# Substitutions in an antibody against a Methanoplanus protein

The target is the pathogenicity locus protein from Methanoplanus sp. FWC-SCC4.

Target sequence: MELTDIPGVGRTIAADLREAGYSSVSDLKGEVPEDIFFKINYLHRGNVHRSFLYVLRSAVYYADNIESRCLDPELLQWWKWMDG

Starting antibody Fv, with heavy (HC) and light (LC) chains each numbered sequentially: VH: DVQLQESGPSLVKPSQTLSLTCSVTGDSDTEDQWSWIRKFPGNRLEYMGYVFDEDYTSYNPSLKSRISITRDTSKNQYYLDLNSVTTEDTATYYCANQFGVYWGQGTLVTVSA VL: DIVLTQSPATLSVTPGNSVSLSCRASQSIRDYVHWYQQKSHESPRLLIKYANRRESGIPSRFRGRGRGTRFRLSINSVETEDFGMYFCQQIRGRHRTFGGGTKLEIK

Folding the sequences together gives this model.
């Protein structure tokens, strides 16, 4: 499965993930979204918007659950993963 | 360039709360993740935790019942509170950004009766 | 908890010679390792980020490598300003932990 198959992951985010060492959906399975966020933020030396963390949380959820087909459609929307 | 400065008491009695402030100056508009680290006698470093933005924290599990890290973006400061200290909390305390690029000079805190 | 074991605890070297410092993780941490130098009475100085990425301003004689559970910091042609403590730090997950350090001292 391609990274861009993940809802909310377009070409730019997929390129960032590949640079951080995550090349496929299976590479995201079991990962900690905050680790990926902070690494990409470091690699880009710029302010990565906090919504990107929320996209990563949704992306890891997708990767964890796509093979079992136990996906909640609400949890594929990145804004459902916001803090507070 | 970003500069960090720790401030607070150098001596705290057992059972009290250790409270430290990190003041951030310089061009820090790209830094929104701030951490506390301490160095014990004998050159052992311990990562204590961080605050990301104003509403996300992550703490060392060994400290999680006693530690609070908070931030005031209007003052460009962030804070460490460590409750119920013992002599084993005697250490040099550093604030740093989460990427480890900018560090304060460190402040020695002694916990003694 | 992820434990980082640094070895040796102390490494004596004559300036001009090269050394390699070891950091071993109790479980895989991919490349989520930083390396720091700390001299007496100074704050830690970041040398290497994410196993092999040299921080700006760090001399090219410092090189990091490794992935998974085994990591090394090499210092080619040690200079007198290089003596001090060296720490690895794992940054995978919420528990960020340091290794016990290696003291690099003059032989």
């Amino acid at each position: 499965m391609e990274l861009t198959d993940i809802p909310g992951v377009g070409r730019t985010i997929a390129a960032d993930l590949r640079e951080a060492g995550y090349s496929s959906v299976s590479d995201l399975k079991g990962e900690v979204p905050e680790d990926i966020f902070f690494k990409i933020n470091y690699l880009h030396r710029g302010n990565v918007h906090r919504s990107f963390l929320y996209v990563l949380r949704s992306a890891v959820y997708y990767a964890d659950n796509i093979e079992s087909r136990c996906l909640d459609p609400e949890l594929l929307q990145w804004w459902k993963w916001m803090d507070g | 360039d970003v500069q960090l400065q720790e401030s607070g008491p150098s001596l705290v009695k057992p059972s009290q709360t250790l409270s430290l402030t990190c003041s951030v100056t310089g061009d820090s508009d790209t830094e929104d993740q701030w951490s506390w680290i301490r160095k014990f006698p004998g050159n052992r470093l311990e990562y204590m935790g961080y605050v990301f933005d104003e509403d996300y924290t992550s703490y060392n599990p060994s400290l999680k019942s006693r530690i609070s890290i908070t931030r005031d973006t209007s003052k460009n400061q962030y804070y460490l509170d460590l409750n119920s200290v013992t002599t084993e909390d005697t250490a040099t305390y550093y604030c740093a950004n989460q990427f480890g690029v900018y560090w304060g000079q460190g402040t020695l805190v002694t916990v003694s009766a | 908890d992820i434990v980082l074991t640094q070895s040796p605890a102390t490494l004596s070297v004559t300036p001009g010679n090269s050394v390699s410092l070891s950091c071993r993780a109790s479980q895989s941490i991919r490349d989520y390792v930083h390396w720091y130098q700390q001299k007496s009475h100074e704050s830690p100085r970041l040398l290497i980020k994410y196993a092999n990425r040299r921080e700006s301003g760090i001399p090219s004689r410092f090189r990091g490598r490794g992935r998974g559970t085994r990591f090394r910091l090499s210092i080619n042609s040690v200079e007198t300003e290089d003596f001090g403590m060296y720490f690895c730090q794992q940054i995978r997950g919420r528990h960020r932990t340091f290794g016990g350090g290696t003291k690099l001292e003059i032989k």

Every structure here is predicted, and every effect reflects a computed interface score, not a measurement.

## Step 1: HC Q33A, HC D55T, LC K49L

We begin with HC Q33 against target F38, HC D55 salt-bridged to target R50, and LC K49 on target Y42. Substituting all three brings a predicted gain, making this the current lead.

HC T55 gives up the bridge, but HC E31 forms one, and HC F99 reaches target F38. Nonpolar LC L49 may suit the target's Y42 ring better than lysine, though we cannot apportion credit.

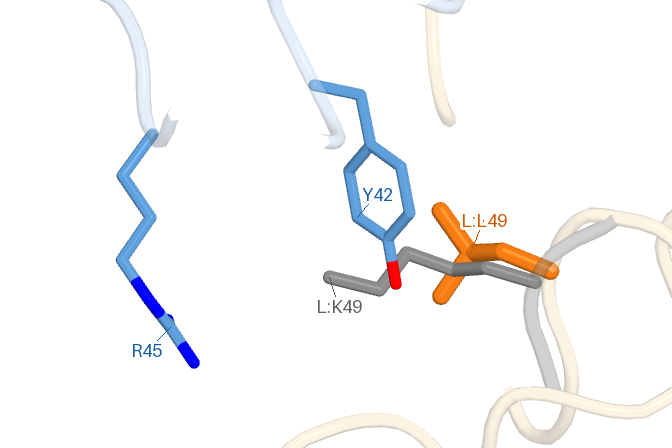
LC K49L near target Y42 and R45, with the old side chain gray, the new orange and the target blue. In every panel, a dashed line is a polar contact in that particular model; the discussion ignores those that don't recur across predictions.

## Step 2: HC F52Y, LC R30Y

HC F52 nestles among target F37, F38, R50 and L53, while LC R30 touches target Y22 and hydrogen-bonds to the G21 backbone. The modelled interaction gets much weaker.

HC Y52 hydrogen-bonds to target R50 but leaves F37, and LC Y30 only grazes target Y22. Perhaps a hydroxyl fits poorly in the largely nonpolar patch around HC 52.

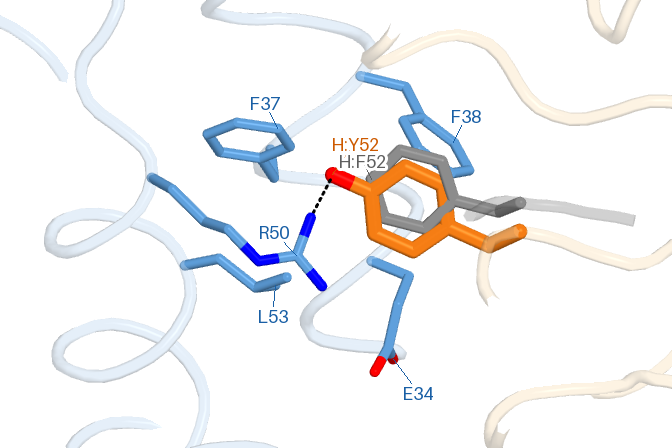
HC F52Y among target E34, F37, F38, R50 and L53.

## Step 3: HC Y56W, LC Y50N, LC R94L

Here HC Y56 hydrogen-bonds to target E34, LC Y50 covers target K39 and Y42, and LC R94 touches target V32. We get a large predicted loss.

The tryptophan spreads onto target F38 and L53 without the hydrogen bond, and LC L94 disengages. Neither LC N50 nor LC R53 rests on target Y42, so uncovering that ring may contribute.

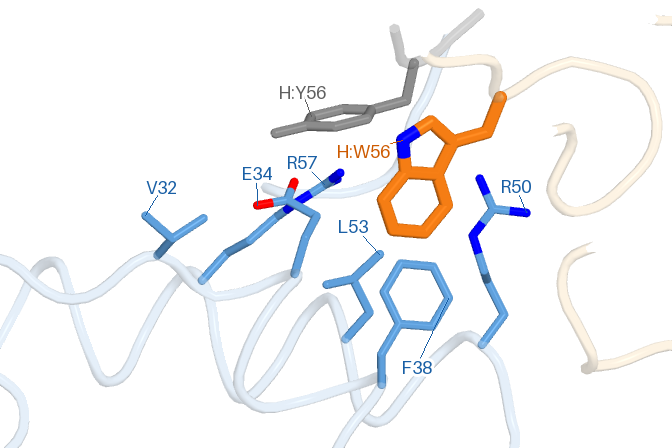
HC Y56W near target E34, F38 and L53.

## Step 4: HC E31S, LC G93D, LC R94E

HC E31 pairs with target R50, the LC G93 backbone hydrogen-bonds to target D35, and LC R94 meets target V32. The variant is inferior by the score.

All those contacts disappear. The new LC carboxylates are plausibly repelled by the target's acidic stretch of E31, E34 and D35.

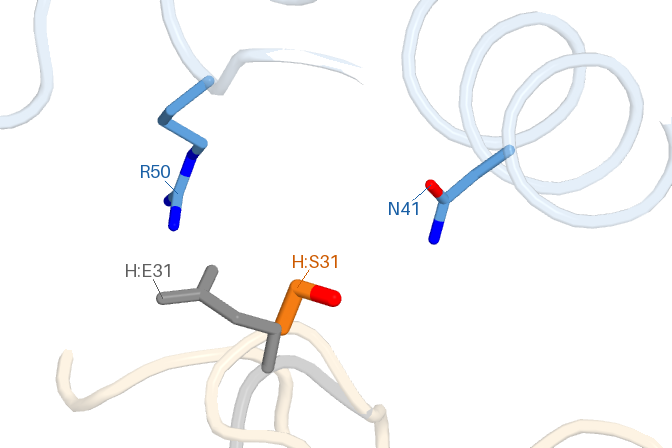
HC E31S beside target N41 and R50.

## Step 5: HC Y50I, HC Y56L, LC G93D

In the current lead, HC Y50 leans on target F38, while HC Y56 and LC G93 hydrogen-bond to target E34 and D35. The predicted loss is large.

The pose is too uncertain to read contacts from, though aspartate near target D35 is again a suspect.

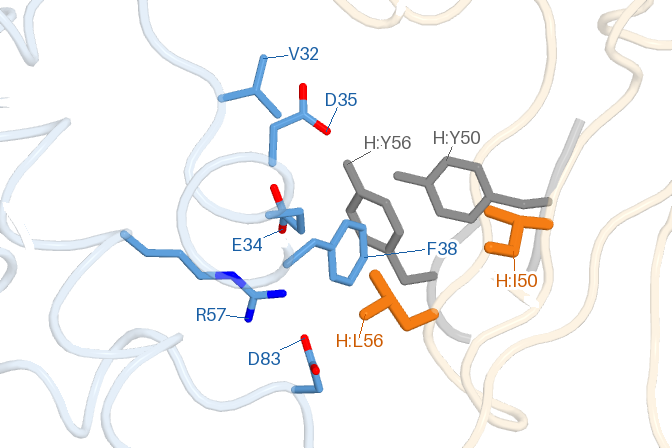
HC Y56L and Y50I, overlaid on the earlier pose, near target E34, D35 and F38.

## Step 6: HC E31F, HC T55I

HC E31 bridges to target R50, and HC T55 just brushes target D83. The score holds about level.

The phenylalanine finds no stable partner, and the isoleucine stays peripheral. This salt bridge seems dispensable, perhaps because HC D53 also pairs with target R50.

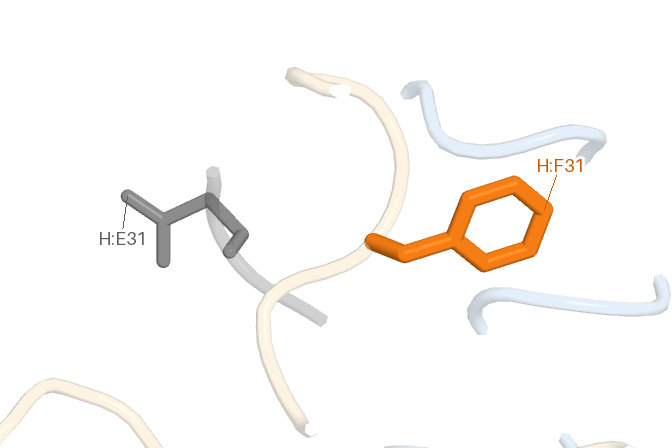
HC E31F, with the old binder overlaid on the new pose.

## Step 7: HC Y50N, HC F99Y, LC L49F

HC Y50 contacts target F38, LC L49 contacts target Y42, and HC F99 spans both. With these substitutions, the modelled interaction weakens.

HC Y99 adds hydrogen bonds to target N41 and the F38 backbone, and LC F49 stays on target Y42. HC N50 loses contact, however, and the missing ring may outweigh the new bonds.

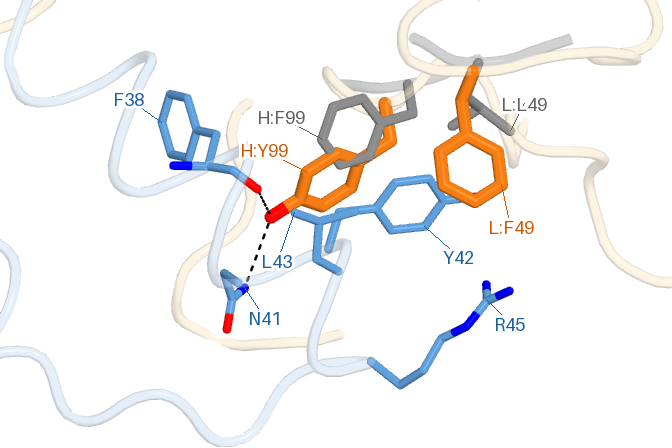
HC F99Y and LC L49F around target F38, N41 and Y42.

## Step 8: HC T55V, HC F99L, LC R30S

HC T55 skims target D83, HC F99 lies against target F38 and Y42, and LC R30 holds target G21 and Y22. The prediction hardly moves.

Valine settles on target D83, leucine keeps only Y42, and serine lets go. Apparently neither HC F99 nor LC R30 is essential, unless the valine compensates.

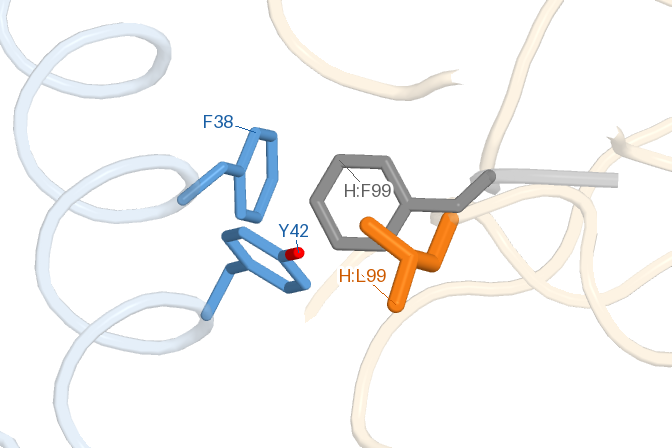
HC F99L beside target F38 and Y42.

## Step 9: LC R30K, LC Y32F

LC R30 reaches target G21 and Y22, while LC Y32 hydrogen-bonds to target Y22 and lies along D35 and K39. This pair gives a predicted loss.

Lysine finds a salt bridge with target E31, but phenylalanine retains only D35. Since step 8 tolerates losing LC R30, the missing hydroxyl is the likelier cause.

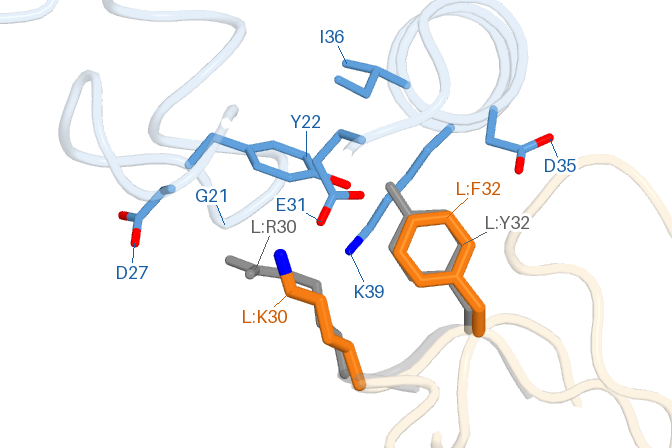
LC Y32F and R30K near target Y22, E31, D35 and K39.

## Step 10: HC Q98I, HC F99N

HC Q98 and F99 both touch target F38, and the latter also touches target Y42. The modelled interaction gets stronger, and this becomes the current lead.

HC I98 sits on target F38, HC N99 nearly withdraws, and HC D29 now engages target N41, G46 and N47. Hydrophobic isoleucine may suit an aromatic neighbor better than glutamine does, but the substitutions arrive together.

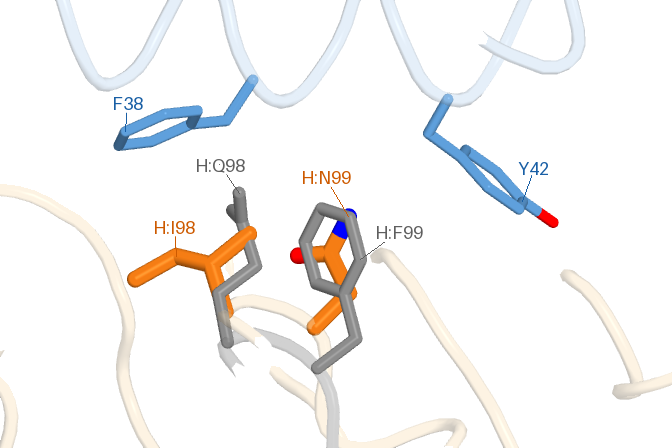
HC F99N and Q98I beside target F38 and Y42.

## Step 11: HC D53Y, LC Y32R

HC D53 pairs with target R50, and LC Y32 fits among target Y22, D35 and K39. By the score, the result is inferior.

HC Y53 touches target R50 and L53, while HC E54 takes over salt bridging from HC D53 and E31. LC R32 keeps the hydrogen bond to target Y22 but brings positive charge near K39, a likely repulsion.

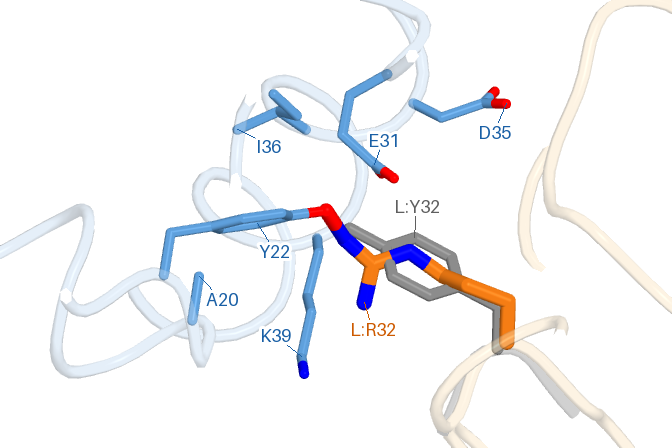
LC Y32R near target Y22, D35 and K39.

## Step 12: HC Y56N, LC R53M

HC Y56 hydrogen-bonds to target E34, and LC R53 lies across target Y42 and L43. We see essentially no predicted change.

Asparagine preserves the hydrogen bond, and methionine keeps target L43. Neither the ring nor the charge appears necessary.

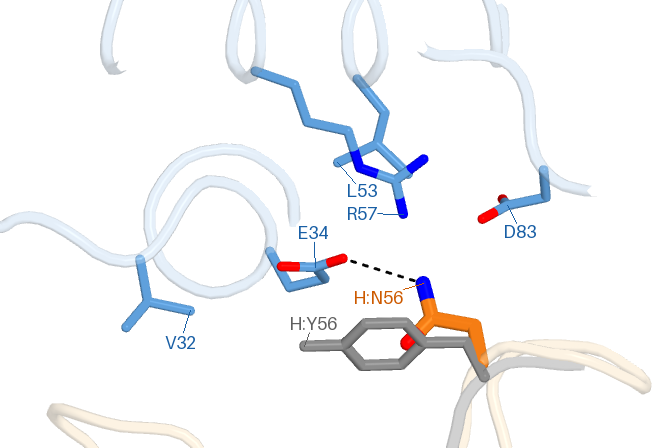
HC Y56N near target E34, L53 and R57.

## Step 13: HC D29T, LC L49K

HC D29 hydrogen-bonds to target N41 and the N47 backbone, while LC L49 rests on target Y42. A predicted loss follows.

Threonine disengages, and HC E31 loses target F37 and R50. Lysine still reaches target Y42, so the cost could lie in the loosened HC loop, the restored charge, or both.

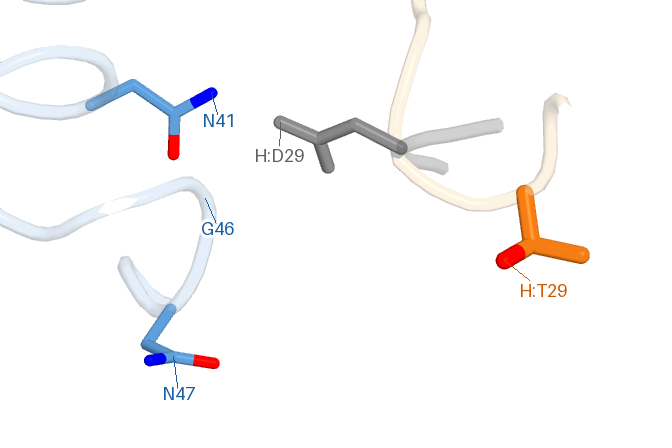
HC D29T beside target N41, G46 and N47.

## Step 14: HC Y56I, HC N99F

HC Y56 holds target E34, whereas HC N99 scarcely reaches target F38 and Y42. The variant roughly ties with the current lead.

Isoleucine shifts to target D83, and phenylalanine regains both target rings as HC D29 loses its hydrogen bonds. These may be offsetting effects, which hints that HC I98 matters in step 10.

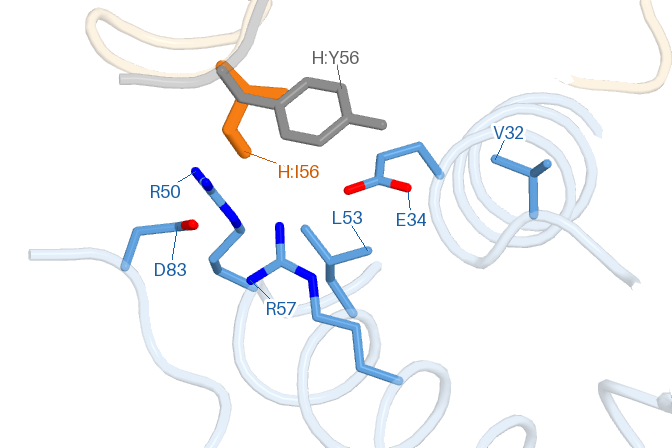
HC Y56I near target E34 and D83.

## Step 15: HC D29I, HC Y56L, LC G93K

The outgoing residues all form hydrogen bonds: HC D29 to target N41 and N47, HC Y56 to target E34, and LC G93 to target D35. The modelled interaction gets weaker.

All these bonds vanish, along with HC E31's hold on target F37 and R50. Step 14 tolerates similar hydrogen-bond losses in the HC, so suspicion falls partly on replacing the glycine.

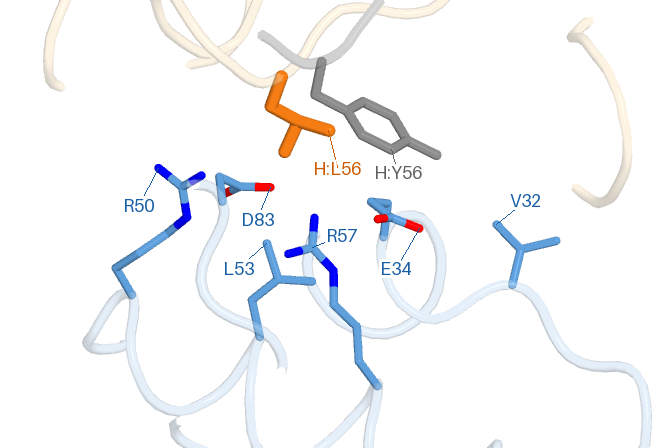
HC Y56L near target V32, E34 and L53.

## Step 16: HC E31Y, HC Y56N

HC E31 touches target F37 and bridges to R50, while HC Y56 bonds to target E34. The score is about unchanged.

Tyrosine keeps both neighbors without the salt bridge, and asparagine keeps the hydrogen bond. That may suffice, even as HC D29 releases target G46 and N47.

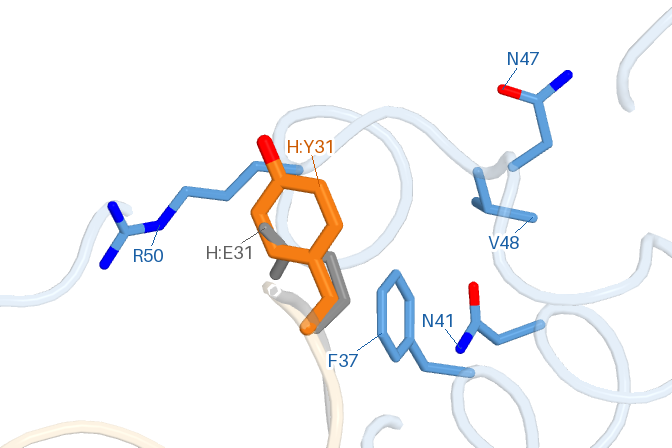
HC E31Y among target F37, N47 and R50.

## The resulting design: HC Q33A, D55T, Q98I and F99N with LC K49L

The best design comes from step 10 and carries the step 1 substitutions too. It is far superior to the start by the score, and its interface is confidently predicted.

Final sequence: VH: DVQLQESGPSLVKPSQTLSLTCSVTGDSDTEDAWSWIRKFPGNRLEYMGYVFDETYTSYNPSLKSRISITRDTSKNQYYLDLNSVTTEDTATYYCANINGVYWGQGTLVTVSA VL: DIVLTQSPATLSVTPGNSVSLSCRASQSIRDYVHWYQQKSHESPRLLILYANRRESGIPSRFRGRGRGTRFRLSINSVETEDFGMYFCQQIRGRHRTFGGGTKLEIK

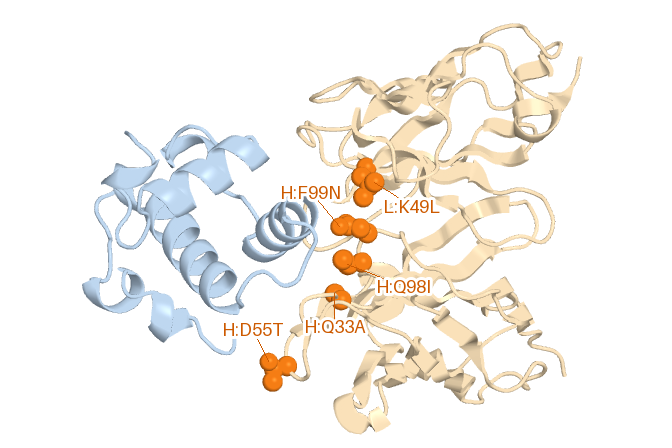
The final complex, with the target pale blue, the binder pale orange and substituted side chains as orange spheres.

What does this target want? The predictions favor nonpolar cover for its aromatic rings: HC A33, Y50, F52 and I98 around target F38, and LC L49 and Y50 on target Y42. Around them, they favor complementary charges, with HC D53 facing target R50, LC D31 facing target K39, and LC R92 facing target E31. They also favor tyrosine at LC 32, glycine at LC 93 and, less certainly, aspartate at HC 29, all making hydrogen bonds.

HC 31, 55, 56 and 99 and LC 30 and 53 each accept some variation. Because substitutions come in groups, the warnings remain inferences: avoid shrinking either chain's Y50, adding a hydroxyl at HC 52, or placing acids near target D35 or positive charge beside target K39.